Replacements in a Minibinder Against a Bacterial Peptidyl-Prolyl Cis-Trans Isomerase

The starting design is an 80-residue minibinder that rests its strands and loops against a bacterial peptidyl-prolyl cis-trans isomerase. All structures and outcomes here are computed predictions, with no measured affinity behind them.

Target sequence: MPIVTTPSGLQIEDIIAGSGPVACSGQHVIVHYTGWLADGTKFDSSVDRNEPFRFPLDGKHVIAGWEEGVPGMCVGGIRRLIIPADLAYGARGAGSLIPPHAKITFEIELLDIA

Starting design: SPVEQLMRITRRIIRESKDADDRRTARLILSKAENGQAVILQADKKSVRVRIYNPEGEPVVYLVRFFEGRFSILLVYVPQ

The binder's first strand and the following loop run alongside target E51, P52 and R54. Its third strand reaches target K42, F43 and D44, while its fourth meets the target's K60 loop and Y89. Each trial alters the parent, meaning the best design so far.

Trial 1. V78R replaces a valine in the binder's final loop that lies against target R92. The calculation favors the variant, which becomes the parent. The arginine still rests on R92 and adds hydrogen bonds to the backbone of target Y89 and G93, which probably outweigh the nearby like charge.

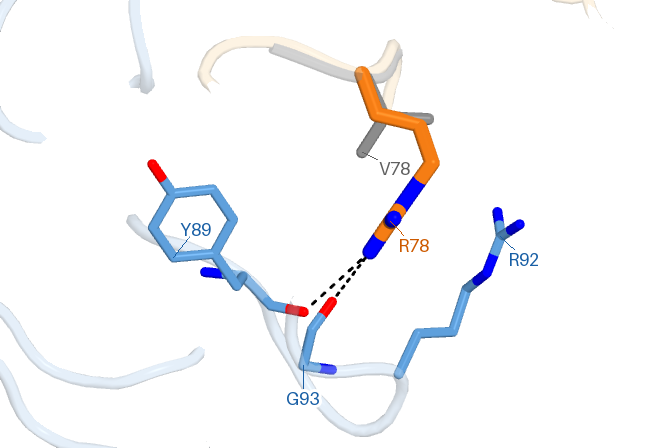
V78R beside target Y89, R92 and G93, with the old side chain gray, the new one orange and target residues blue. Here and below, any dashes link polar atoms that lie close in one sampled model; the discussion ignores those that don't recur across predictions.

Trial 2. R51Y exchanges a second-strand arginine that hydrogen-bonds to the backbone of target K60. The predicted effect is strongly negative, and no reliable bound arrangement emerges. A rigid, neutral tyrosine may be unable to reproduce arginine's flexible reach to that loop.

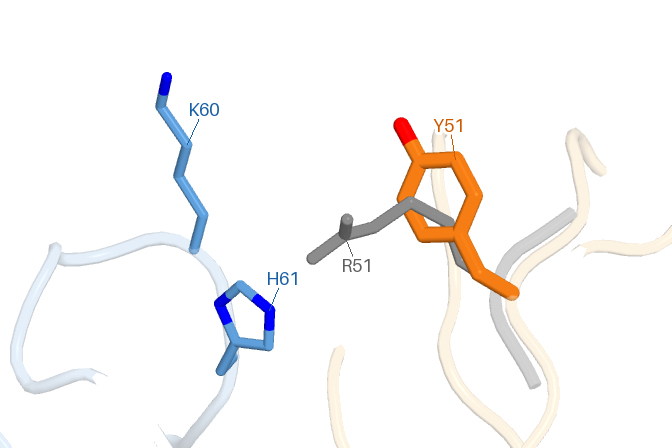
R51Y with target K60 and H61.

Trial 3. Q42T/K45Y alters a first-strand glutamine, hydrogen-bonded to the backbone of target P52 and R54, and a loop lysine whose backbone bonds to target E51. The pair scores far below the parent. The binder cannot be placed with confidence. Threonine may be too short to replace glutamine, but the replacements' effects cannot be separated.

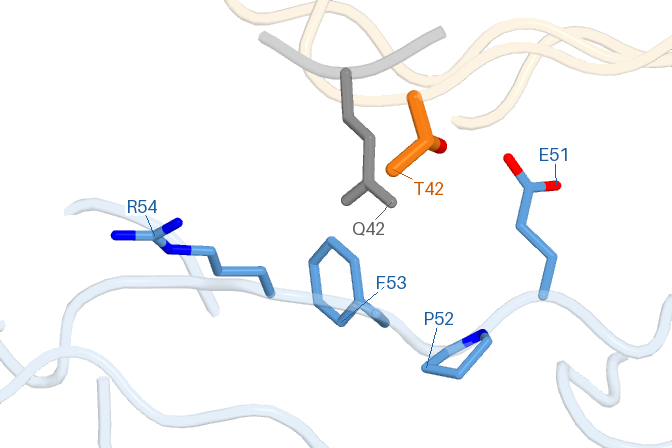
Q42T with target E51, P52, F53 and R54.

Trial 4. E58K reverses the charge of a third-strand glutamate that forms a salt bridge with target R92. This is heavily disfavored by the calculation. The binding geometry becomes uncertain, plausibly because attraction to R92 turns into repulsion.

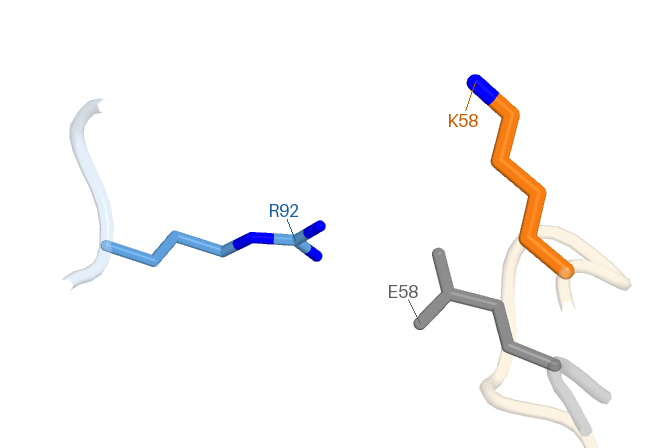
E58K with target R92.

Trial 5. Q42D changes only the glutamine that bonds to the backbone of target P52 and R54. By the score it is far inferior, and it yields no dependable pose. Aspartate is shorter and lacks the amide's hydrogen-bond donor, so it likely cannot maintain that pairing.

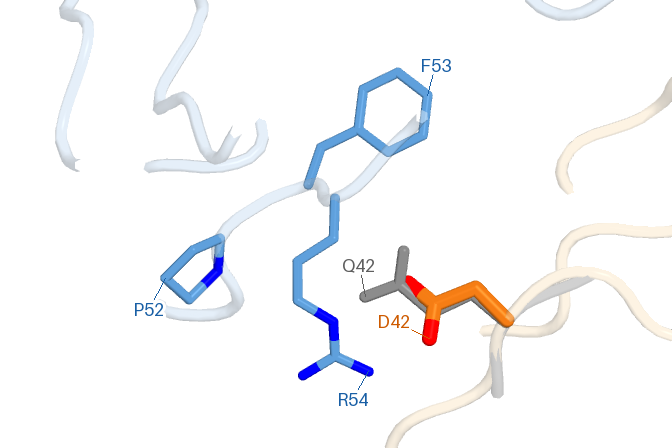
Q42D laid onto the parent's pose, with target P52, F53 and R54.

Trial 6. P2V/K45R replaces a first-helix proline with no lasting target contact and the loop lysine whose backbone bonds to target E51. The variant falls far below the parent in score. Its placement is unresolved, and the contacts do not explain why such mild-looking changes cost so much.

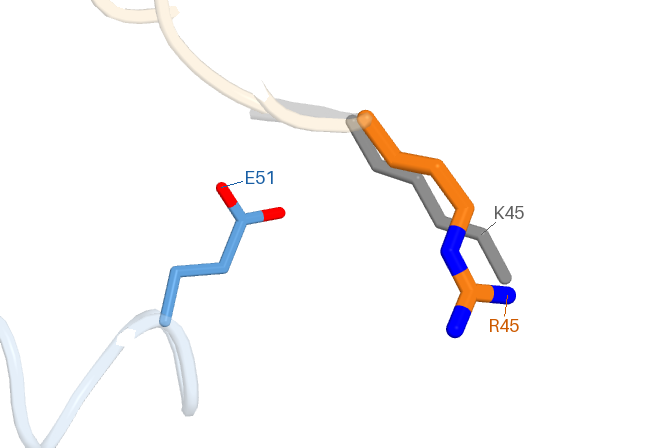
K45R laid onto the parent's pose, with target E51.

Trial 7. D44G removes a first-strand aspartate that presses against target E51, another acid. The predicted effect is large and positive, and this variant becomes the parent. Glycine only grazes E51, so the likely benefit is relief from charge repulsion. Removing a contact can help when its chemistry is mismatched.

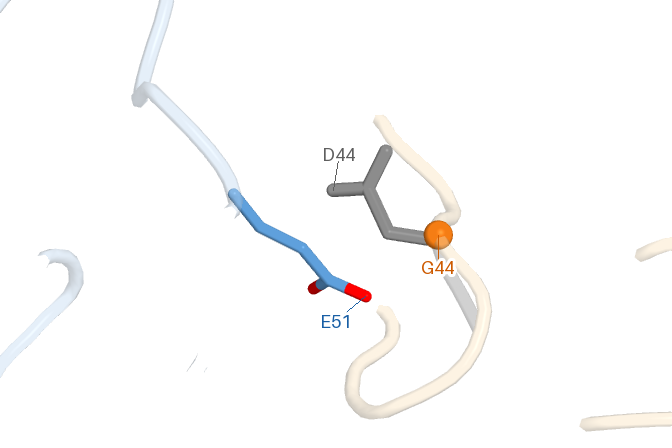
D44G with target E51.

Trial 8. R78Q replaces the loop arginine that lies on target R92 and bonds to the backbone of target Y89 and G93. The calculation disfavors it. Glutamine hydrogen-bonds to R92 instead, while binder E58 loses its salt bridge with R92 and binder Q80 its bond to the backbone of target D86. Reaching the backbone here seems worth more than avoiding a like charge.

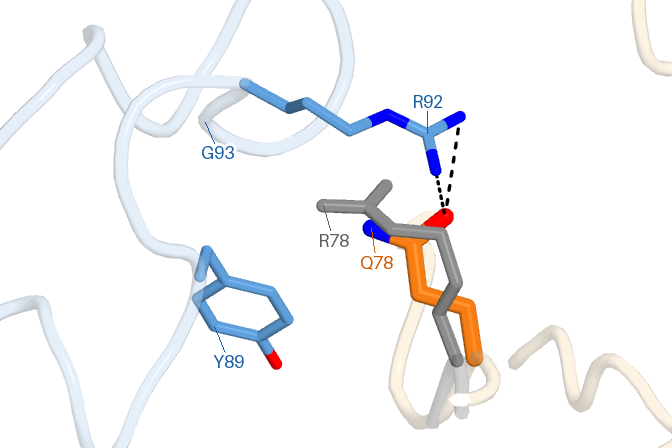
R78Q with target Y89, R92 and G93.

Trial 9. Q42L/F67Y changes the glutamine bonded to target P52 and R54, plus a third-strand phenylalanine resting on target K42, F43 and D44. The result is far inferior by the score. Leucine touches target F53 but forfeits the backbone bonds, while tyrosine keeps F43 and bonds to the K42 backbone. Binder R51 also loses a bond to target H61. Losing the amide is a plausible cause, given trial 5, though the tyrosine may contribute.

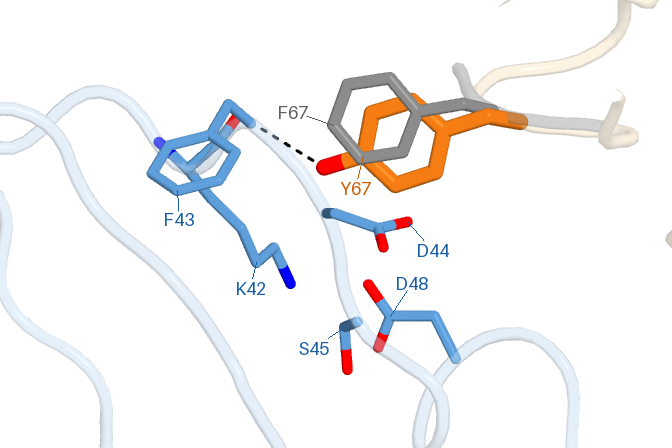
F67Y with target K42, F43, D44, S45 and D48.

Trial 10. G44S/L75F alters the glycine near target E51 and a fourth-strand leucine that touches target A94 and bonds through its backbone to target Y89. The calculation strongly disfavors the combination. Serine meets E51 and phenylalanine stays on A94, but the backbone bond to Y89 shifts to binder V76, and binder R78 loses its own bond there. The bulkier ring may displace the strand, although neither replacement is tested alone.

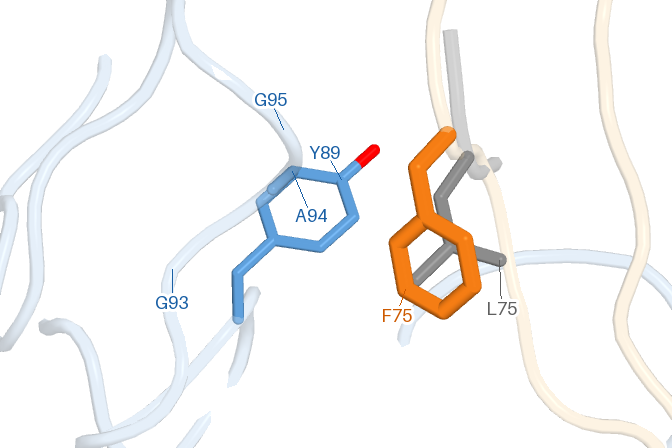
L75F with target Y89, G93, A94 and G95.

Trial 11. R49V/V76L replaces a second-strand arginine that bonds to target Y33, touches target F53 and sits near the target's own R49. It also enlarges a fourth-strand valine that only skims target H61, V62, I63 and Y89. The pair scores above the parent and is carried forward. Both new side chains contact F53, L76 pairs backbone to backbone with target I63, and binder S47 gains a backbone bond to target E51. Better nonpolar packing and less repulsion may both contribute.

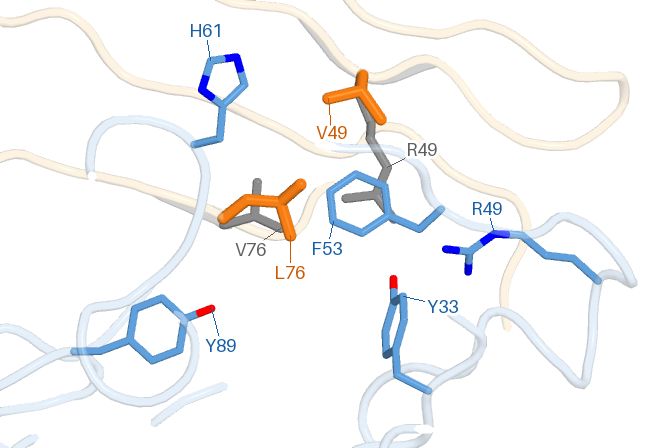
R49V/V76L with target Y33, R49, F53, H61 and Y89.

Trial 12. R65Y/Q80Y changes a third-strand arginine that forms a salt bridge with target D44, bonds to the backbone of target F43 and leans on target R49. The terminal glutamine merely brushes target A64 and D86. The predicted effect is sharply negative. Y65 keeps the F43 bond and touches D44, while Y80 finds no steady partner. The missing salt bridge is a likely cause, though it is not isolated.

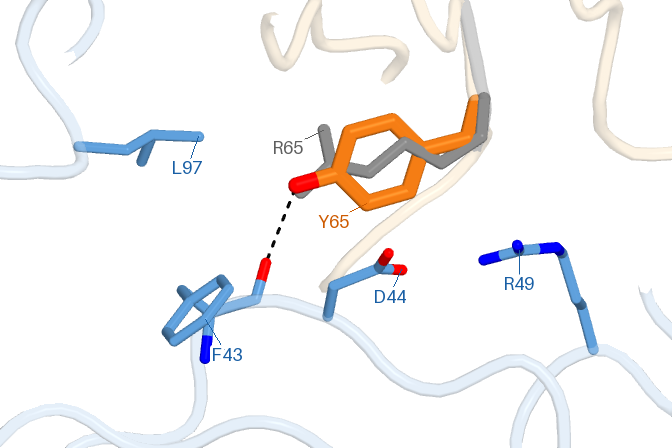
R65Y with target F43, D44, R49 and L97.

Trial 13. V61H/Y77M replaces a third-strand valine in faint contact with target K60 and H61, and a fourth-strand tyrosine that covers target G59 through V62 and bonds to the G59 backbone. The variant is inferior by the score. The new histidine bonds to the backbone of target H61, while methionine retains most of the packing but loses G59. That loss may matter, but so may the histidine's bulk.

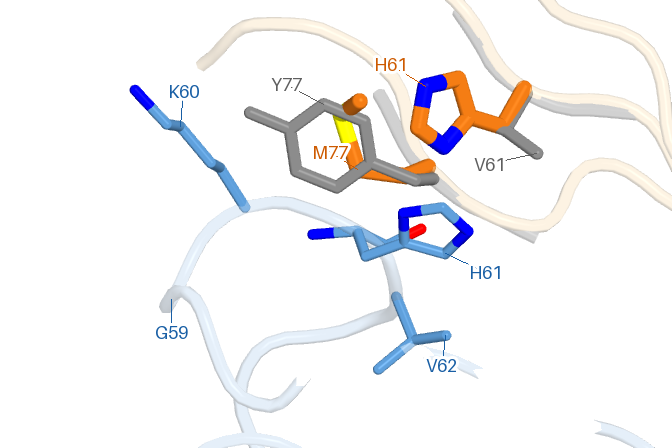
V61H/Y77M with target G59, K60, H61 and V62.

Trial 14. L41A shortens a first-strand leucine that by now scarcely touches target H61. The score is essentially unchanged, and the parent stays. Alanine is similarly peripheral, while binder P59 and V61 settle against target K60 and H61, respectively. The leucine's bulk appears dispensable.

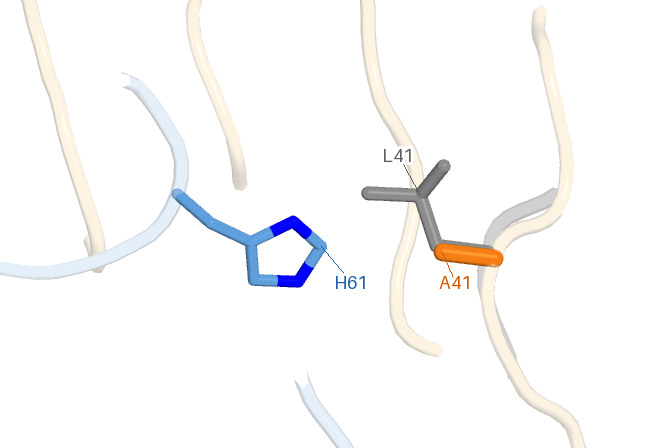
L41A with target H61.

Trial 15. V61K changes just the valine at the edge of target K60 and H61. It scores below the parent. Lysine bonds to the K60 backbone and rests on H61, but binder Q42 loses its bond to target P52, binder V49 its packing against target F53, and binder L76 its bond to target I63. A larger polar residue here may gain local contacts by disturbing the fit elsewhere.

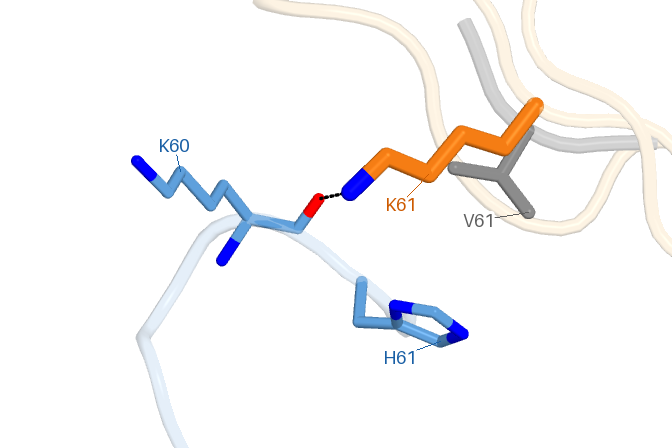
V61K with target K60 and H61.

Trial 16. F67N replaces the ring lying across target K42, F43 and D44. The predicted effect is negative. Asparagine holds no lasting contact, although binder L63 and L74 pick up packing on target R49 and L97, respectively. A small polar side chain probably cannot cover the surface that the ring does.

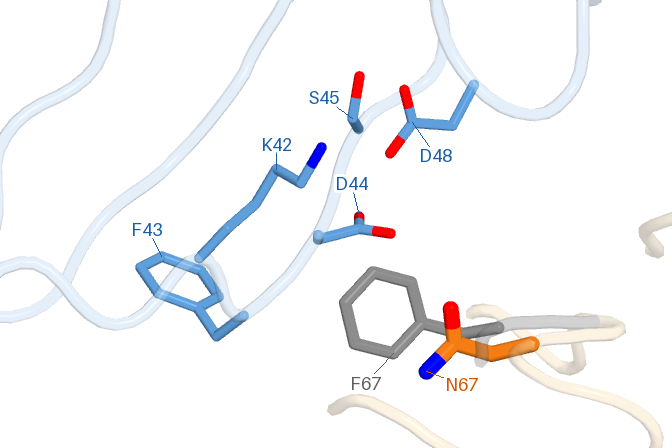
F67N with target K42, F43, D44, S45 and D48.

Trial 17. S1R changes the binder's first residue, which has no regular contact with the target. The variant scores about level with the parent and is not kept. Arginine finds no partner either, as expected away from the interface.

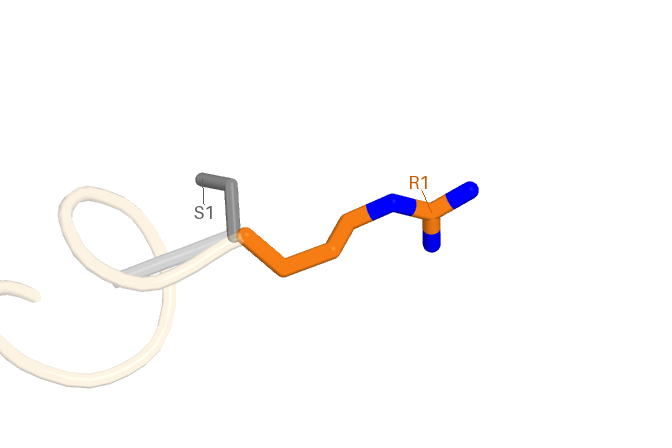
S1R, with no target residue near enough to draw.

Trial 18. G44K puts a lysine in place of the glycine bordering target E51. The predicted effect is neutral, so glycine remains. The lysine and binder K46 both come to rest on E51, while binder Q42 loses its bond to target P52. Since a long side chain is tolerated, the gain in trial 7 probably comes from removing the acid rather than from making room.

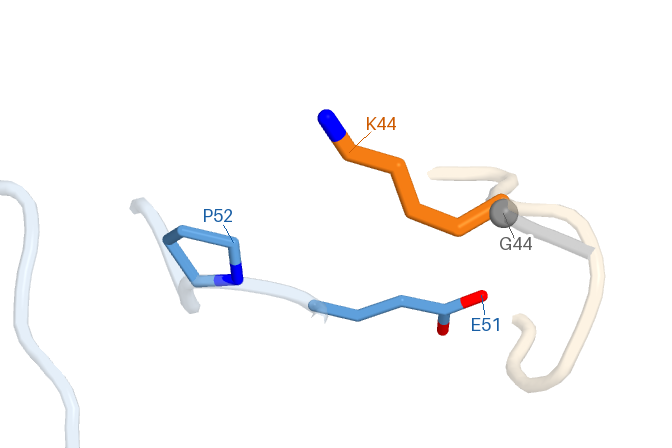
G44K with target E51 and P52.

The best design overall is that of trial 11, carrying D44G/R49V/V76L/V78R. It scores far above the start, and its interface is predicted with confidence.

Final design: SPVEQLMRITRRIIRESKDADDRRTARLILSKAENGQAVILQAGKKSVVVRIYNPEGEPVVYLVRFFEGRFSILLLYRPQ

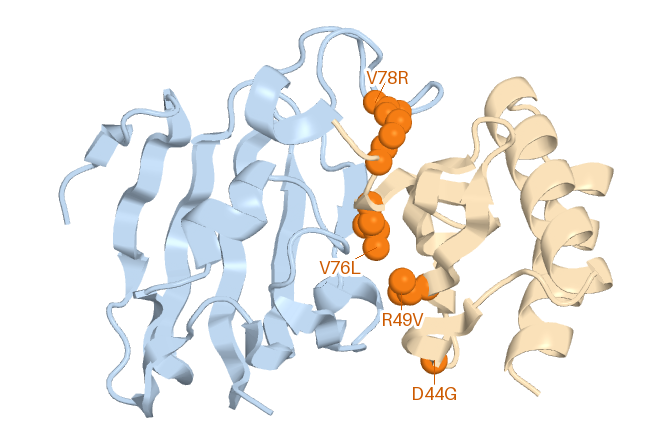
The whole final complex, with the target pale blue, the binder pale orange and side chains that differ from the start as orange spheres.

Against this target, the predictions favor long polar side chains that reach exposed backbone: binder Q42 at target P52 and R54, and binder R78 at target Y89 and G93. They also favor keeping binder R51 by the target's K60 and H61, an acid at binder 58 near target R92, and the ring of binder F67 over target K42 through D44. With less certainty, because the evidence comes from paired replacements, they favor aliphatic residues at binder 49 and 76 against target F53, binder R65 opposite target D44, binder L75 by target A94, and binder Y77 along the target's K60 loop.

The calculation disfavors an acid at binder 44 facing target E51, lysine at binder 58, loss of the amide at binder 42, and larger polar residues at binder 61. Binder positions 1 and 41 appear tolerant. A nearby like charge can be acceptable when the residue also makes good hydrogen bonds, whereas new contacts that displace established ones tend to score poorly.